Reshaping an antibody Fv against a LysR family regulator

The target was a LysR family transcriptional regulator from Gammaproteobacteria: MQHELSAISIFVTVVEAGSFVKAAEQLHLTRSAISKNIARLEDQLGVALFKRTTRSLSMTDEGALFYEHSRRALSEISVHDKFHRTLILSGFCLLKIAKIS

The starting Fv, with VH and VL each numbered sequentially: VH: DVQLQESGPSLVKPSQTLSLTCSVTGDSVDFGFWSWIRKFPGNRLEYMGYVYGGGYTNYNPSLKSRISITRDTSKNQYYLDLNSVTTEDTATYYCANIINGYWGQGTLVTVSA VL: DIVLTQSPATLSVTPGNSVSLSCRASQSVYYDLHWYQQKSHESPRLLIKAYGIRMSGIPSRFSGSGSGTDFTLSINSVETEDFGMYFCQQWYPTPYTFGGGTKLEIK

Backbone model:
Amino acid sequence: MQHELSAISIFVTVVEAGSFVKAAEQLHLTRSAISKNIARLEDQLGVALFKRTTRSLSMTDEGALFYEHSRRALSEISVHDKFHRTLILSGFCLLKIAKIS
Amino acid sequence: DVQLQESGPSLVKPSQTLSLTCSVTGDSVDFGFWSWIRKFPGNRLEYMGYVYGGGYTNYNPSLKSRISITRDTSKNQYYLDLNSVTTEDTATYYCANIINGYWGQGTLVTVSA
Amino acid sequence: DIVLTQSPATLSVTPGNSVSLSCRASQSVYYDLHWYQQKSHESPRLLIKAYGIRMSGIPSRFSGSGSGTDFTLSINSVETEDFGMYFCQQWYPTPYTFGGGTKLEIK
Repeated sequence: MQHELSAISIFVTVVEAGSFVKAAEQLHLTRSAISKNIARLEDQLGVALFKRTTRSLSMTDEGALFYEHSRRALSEISVHDKFHRTLILSGFCLLKIAKIS
Repeated sequence: DVQLQESGPSLVKPSQTLSLTCSVTGDSVDFGFWSWIRKFPGNRLEYMGYVYGGGYTNYNPSLKSRISITRDTSKNQYYLDLNSVTTEDTATYYCANIINGYWGQGTLVTVSA
Repeated sequence: DIVLTQSPATLSVTPGNSVSLSCRASQSVYYDLHWYQQKSHESPRLLIKAYGIRMSGIPSRFSGSGSGTDFTLSINSVETEDFGMYFCQQWYPTPYTFGGGTKLEIK
């Protein structure tokens, strides 16, 4: 679960950045780490997400479809995660005030 | 340093096919979201569709089967074909990379007899 | 299709004052909302992308906020180069759709 979400996030970043190099810079990872995560994701899905036939990065039809679903899922998770984070921080502030008193 | 430039006819007759070319410099059309968007008189913008990856396309259902977006990676160009146009297709047509926010200057296409 | 309703249609402001432009979606688009500026005789320019992220090269006086159905573009201390049309665009489900625009003009 945790590794799958990380690989999906890496995949989305690669698609949006337009290259493994740019994604590596954005994620503070090596190009090798990016490639390894993409390969693992492809193995888990049983399909190729990128083509190996060009000098530049090219995405398969399955890759484009998976990107659309993945991007939307990450946006939905981000909304809930941000709400939970805000609520947790508010709770910590209240506990600190009560502890002092 | 990414530049997009539309080219094609400025006048098309009803029932014909509107064909436009977007020439891209500074990036490859082999990767990324390469879209067409049009602006009608009255400033209403409409997403038409994109091409991505090895030819994957997404089209606005409002254009049904009239639209085709293709690319030619050897020329670093992508294309719009809109069939069976009517006067309601008169608009300024933009090519755009929607992720990175690059837009062409736009080209006005008038559909009239 | 998701309808984006922008208000006001026209906003007159004296340079130096701050403004807020509204975009309301007919359904939740979560964080997937973009803001564009289009000045007269120019191409649209992406100001704020999804998650309220300001694009590189866009002045810090521009900021985007909101999620779900209600979104706001804020411009602190409007400058004369800021006048023009502003569009929101949702990028969550296809077909992607645009708002009707807000014209920001000098008072």

All structures and outcomes described here came from computation, and none was measured in an experiment.

The first mutant combined VH F31Y, Y52S and Y56L and ranked far lower than the starting design. VH Phe31 had rested against the target's Val15, Gly18, Phe50 and Leu57, while the two tyrosines covered its Val15, Met59 and Ala64. The mutant could not be placed reliably, but adding a hydroxyl to a greasy patch while removing two rings may have been costly.

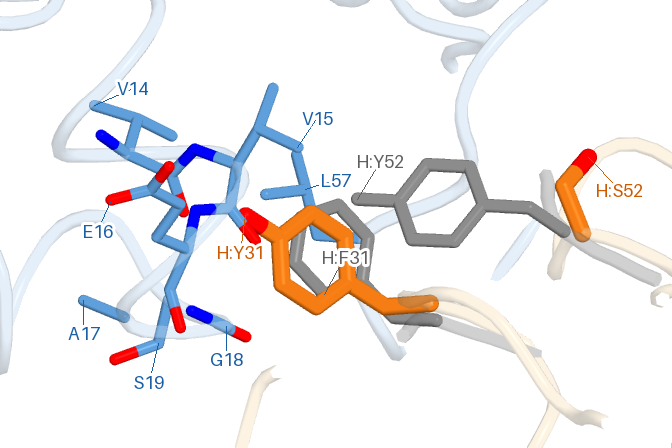
VH F31Y and Y52S overlaid on the earlier pose near target Val15, Gly18 and Leu57, with old side chains gray, new ones orange and target residues blue. Only one of the repeated predictions is pictured each time, with dashes for its possible hydrogen bonds; a bond that most other predictions lack is treated as absent in the text.

VH D30T, Y56H and N100Q with VL W91D ranked far higher, and this mutant became the running best. VL Asp91 kept the tryptophan's contacts with target Arg71 and added a salt bridge to it. VH His56 traded packing on target Ala64 for a hydrogen bond to Asp61, VH Thr30 settled against target Ser58, and VH Gln100 remained peripheral. Better pairing with the target's charged residues probably helped, though no single substitution could be credited.

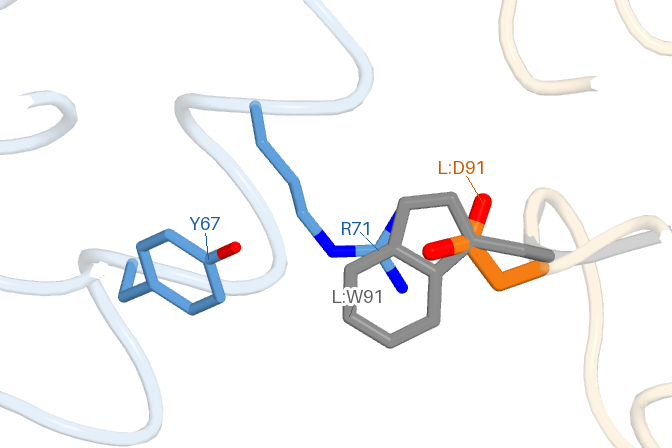
VL W91D beside target Tyr67 and Arg71.

Adding VH F31M and I99H and VL T94L gave a mutant that ranked far below the running best. VH Met31 still reached target Phe50 and Leu57, VH His99 hydrogen-bonded to target Tyr67, and VL Leu94 only grazed the surface. Elsewhere, VH Gly54 and His56 lost their hydrogen bonds to target Asp61, which may have outweighed a new one from VH Tyr52.

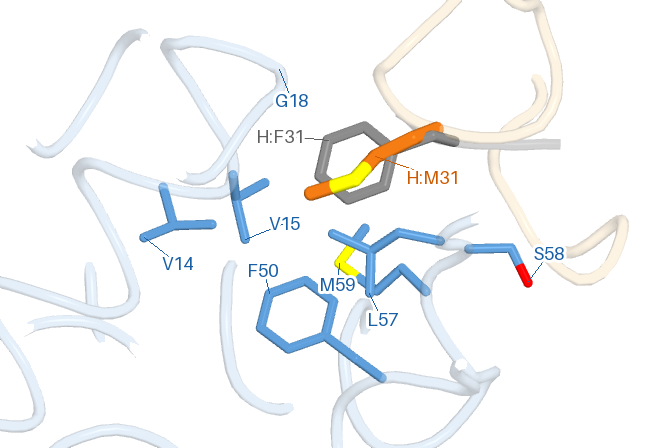
VH F31M among target Val14, Gly18, Phe50 and Leu57.

Next came VH T30H, H56K and I99L with VL Y92G, which also ranked far lower. Glycine removed a ring that had lain against the target's Arg72 and Glu76 and hydrogen-bonded to the latter, and lysine replaced the histidine paired with target Asp61. Without a dependable model of this complex, the cause remained uncertain.

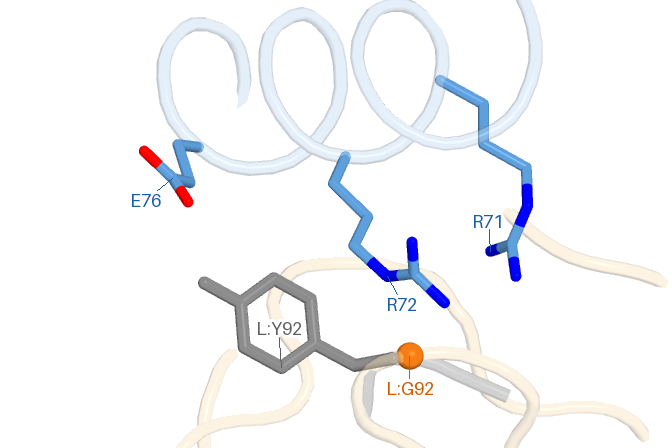
VL Y92G overlaid on the earlier pose near target Arg71, Arg72 and Glu76.

With VH F31M, Y52A and G55T, the design ranked higher, and all three substitutions were carried forward. The flexible VH Met31 lay along the target's Phe50, Leu57, Ser58 and Met59. VH Thr55 hydrogen-bonded to target Asp61 through both backbone and side chain, where glycine had made no lasting contact. VH Ala52 gave up the tyrosine's packing on target Ala64, perhaps leaving room for the neighboring loops to settle. Since F31M had also appeared in a much poorer mutant, its value may have depended on its companions.

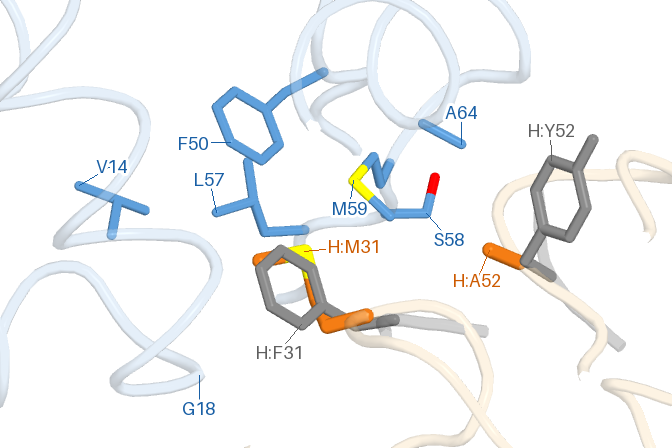
VH F31M and Y52A with target Phe50, Leu57, Met59 and Ala64.

A mutant carrying VH F33L and Y50G plus VL Y30H and Y92K ranked lower than this new running best. VH Phe33 had spanned the target's Val15, Met59, Ala64 and Tyr67, and the smaller leucine held none of them. VH Gly50 lost a hydrogen bond to target Glu68, both VL positions loosened their hold on target Glu76, and the binder shifted. Removing four aromatic rings together left the blame hard to assign.

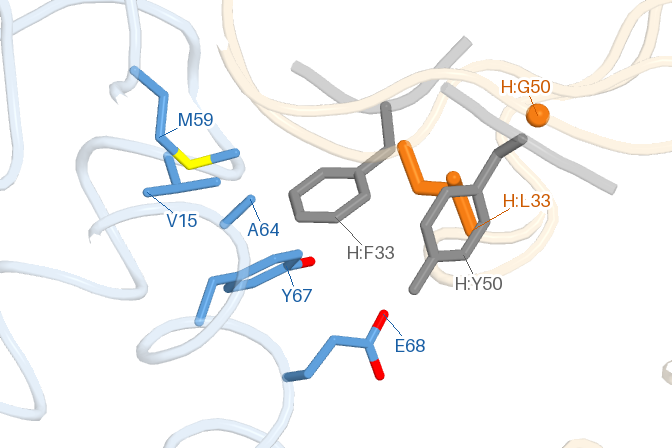
VH F33L and Y50G near target Val15, Met59, Tyr67 and Glu68.

VH I99H together with VL P93R and T94L left the rank about unchanged and was not kept. VH His99 preserved the packing on target Glu16 and Tyr67 and added a hydrogen bond to that tyrosine. VL Arg93, however, brought a positive charge close to target Arg72, while VL Leu94 made no stable contact. The repulsion may have cancelled a gain.

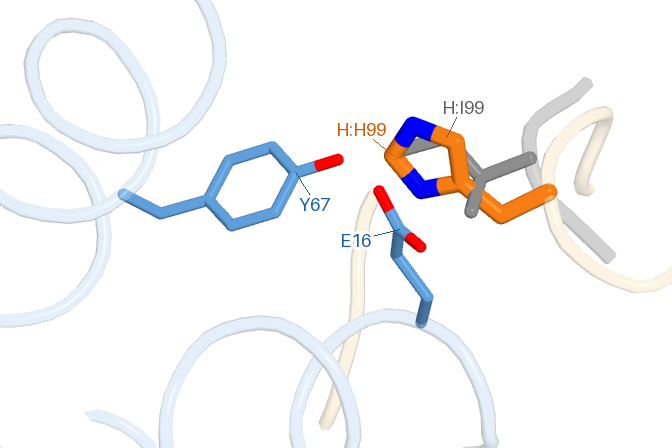
VH I99H beside target Glu16 and Tyr67.

The substitutions VH T30V, G53A and G54S sent the design far lower in rank. VH Thr30 had hydrogen-bonded to the backbone of target Leu57 through its hydroxyl, and to Met59 through its own backbone. Valine, similar in shape but lacking the hydroxyl, kept neither bond, and VH Met31 slipped off target Ser58 and Met59. VH Ala53 and Ser54 both contacted target Asp61, so the loosened hold on the strand seemed the likelier cause.

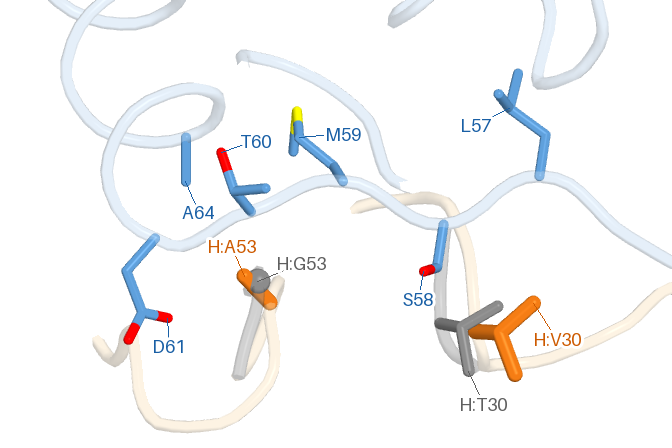
VH T30V and G53A along target Leu57, Ser58, Met59 and Asp61.

When VH G32R, F33S and G54V were combined with VL Y51Q, the result ranked far lower. VH Arg32 found the target backbone at Val15, Glu16 and Ala17, but VH Ser33 lost the phenylalanine's broad packing and the pose moved. VH Val54 retained its backbone bond, and VL Gln51 stayed marginal. The new hydrogen bonds apparently could not make up for the missing ring.

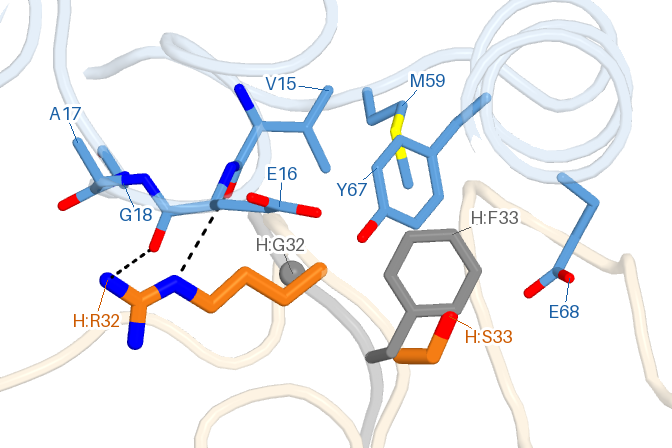
VH F33S and G32R near target Val15, Glu16, Ala17 and Tyr67.

The mutant with VH I99T and VL Y31W and D32G ranked lower. Glycine erased VL Asp32's salt bridge to target Arg71 and its hydrogen bond to Ser75, although VL Asp91 picked up the arginine. The shorter VH Thr99 only skimmed target Glu16 and Tyr67, and VL Trp31, despite its size, lost the tyrosine's packing on target Ser78. Any of these losses could have contributed.

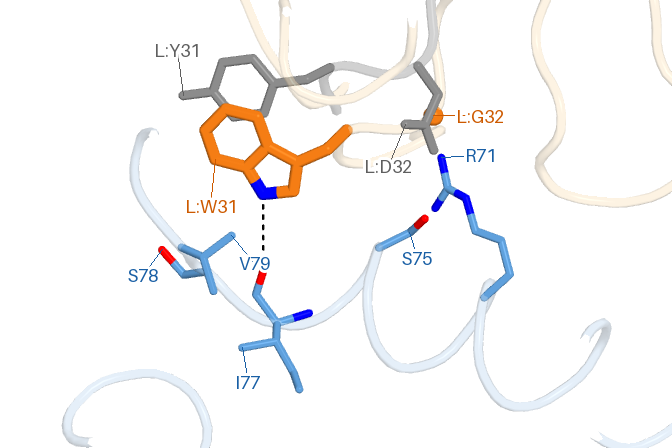
VL Y31W and D32G with target Arg71, Ser75 and Ser78.

VH T30Q, M31Y and Q100W likewise ranked below the running best. VH Gln30 hydrogen-bonded to target Ser56 in place of the Leu57 backbone, while VH Tyr31 bonded to the target backbone at Val14, and VH Trp100 did so at Val15 and Glu16 instead of Ala17. These plausible contacts did not explain the drop.

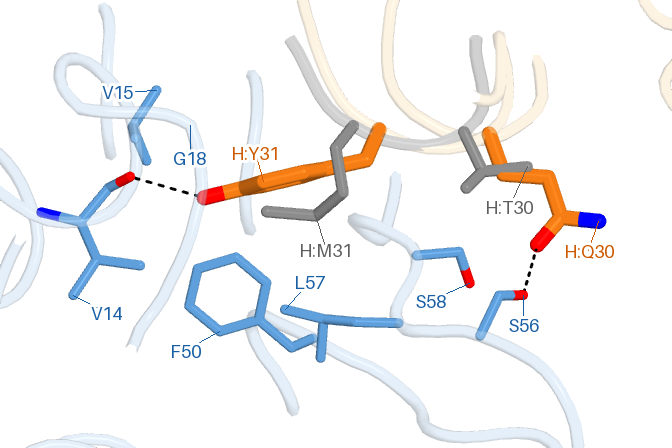
VH M31Y and T30Q among target Val14, Phe50, Ser56 and Leu57.

Introducing VH T55V, H56P and Y102M produced a far lower rank. VH His56 had touched the target's Asp61, Ala64 and Glu68 and hydrogen-bonded to both acids. Proline, which has neither a backbone NH nor a polar side chain, kept none of this. VH Val55 lost the hydroxyl bond to target Asp61, and VH Met102 lost a faint contact with target Lys22. The acidic patch probably needed the missing donors.

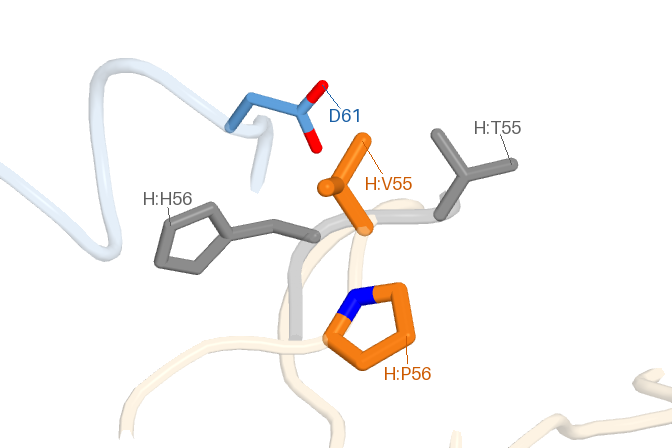
VH H56P and T55V near target Asp61, with the old binder overlaid on the new pose.

VH V29I, Y50A and I99H ranked higher and became the running best. VH His99 again added a hydrogen bond to target Tyr67 while preserving the isoleucine's packing. VH Ala50 surrendered a bond to target Glu68, but VH Phe33 now leaned on that residue, and VH Asp27 formed a salt bridge with target Lys22. VH Ile29 made no lasting target contact. Because I99H had not lifted earlier mutants, the other two substitutions may have helped indirectly.

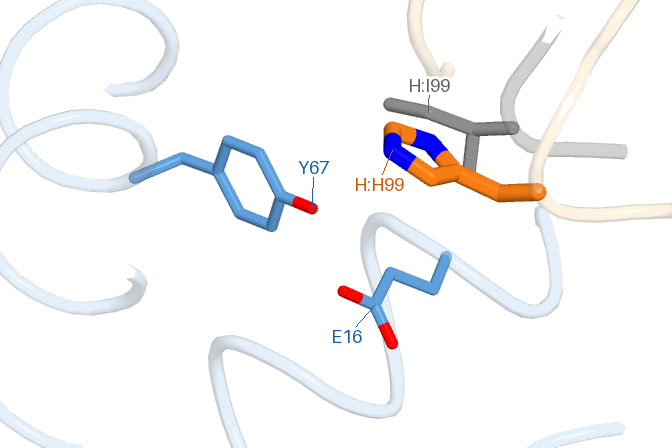
VH I99H with target Glu16 and Tyr67.

On that background, VH F33D, G53L, G54M and Q100S ranked far lower. No trustworthy pose emerged, so the reasons were conjectural. Aspartate would have put a negative charge on a largely hydrophobic surface beside target Glu68, and bulky replacements for the glycines could have crowded the loop at target Asp61.

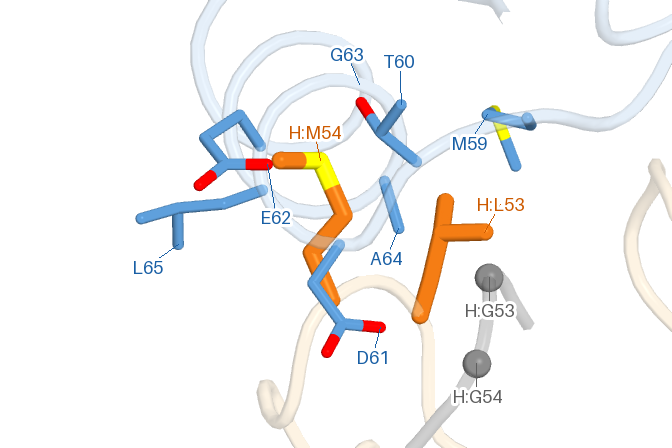
VH G54M and G53L overlaid on the earlier pose near target Met59, Asp61 and Ala64.

Pairing VH F33W and T55Y with VL D32W also put the design far lower in rank. VH Trp33 kept the target's Ala64, Tyr67 and Glu68 but lost Val15 and Met59. VH Tyr55 lacked threonine's side-chain bond to target Asp61, and VL Trp32 exchanged the salt bridge with target Arg71 for packing, leaving VL Asp91 to supply one. Larger rings seemed a poor trade for these specific fits.

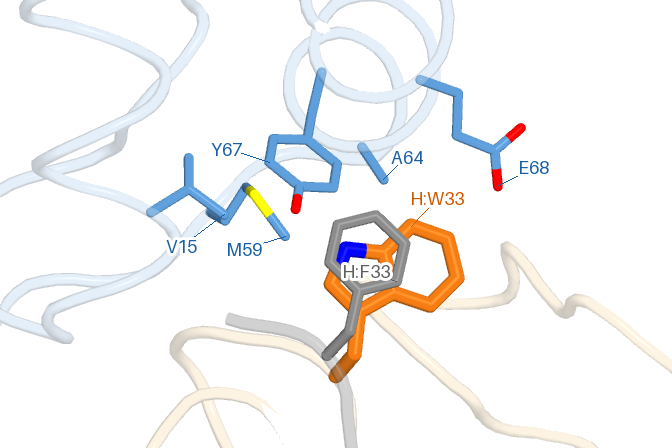
VH F33W among target Val15, Met59, Ala64, Tyr67 and Glu68.

The best design overall carried VH V29I, D30T, F31M, Y50A, Y52A, G55T, Y56H, I99H and N100Q with VL W91D, and it ranked far higher than the start, with a confidently predicted interface: VH: DVQLQESGPSLVKPSQTLSLTCSVTGDSITMGFWSWIRKFPGNRLEYMGAVAGGTHTNYNPSLKSRISITRDTSKNQYYLDLNSVTTEDTATYYCANIHQGYWGQGTLVTVSA VL: DIVLTQSPATLSVTPGNSVSLSCRASQSVYYDLHWYQQKSHESPRLLIKAYGIRMSGIPSRFSGSGSGTDFTLSINSVETEDFGMYFCQQDYPTPYTFGGGTKLEIK

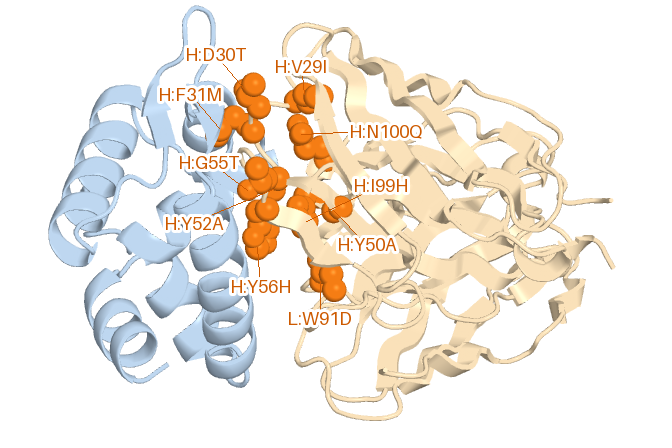
The final complex, with the target pale blue, the binder pale orange and side chains that differ from the start shown as orange spheres.

Although substitutions always came in groups, the predictions favored a recognizable pattern. The target's hydrophobic surface around Val15, Phe50, Leu57 and Met59 was best served by methionine at VH 31 and phenylalanine at VH 33, with VH Thr30 bonding to the adjoining strand. Target Asp61 and Glu68 favored hydrogen-bond donors, namely VH Thr55 and His56, alongside small residues at VH 50 and 52 to 54. Histidine suited VH 99 against target Tyr67 in some combinations.

On the VL side, the predictions favored acidic residues near target Arg71, with VL Asp32 holding the final salt bridge, and tyrosines at VL 30, 31, 51 and 92 along the target's Arg72 to Val79 stretch. They disfavored mutants that replaced VH Phe33, removed the hydroxyl at VH 30, enlarged the glycines at VH 53 and 54, stripped donors from the acidic patch, or gave up VL Asp32 or those tyrosines.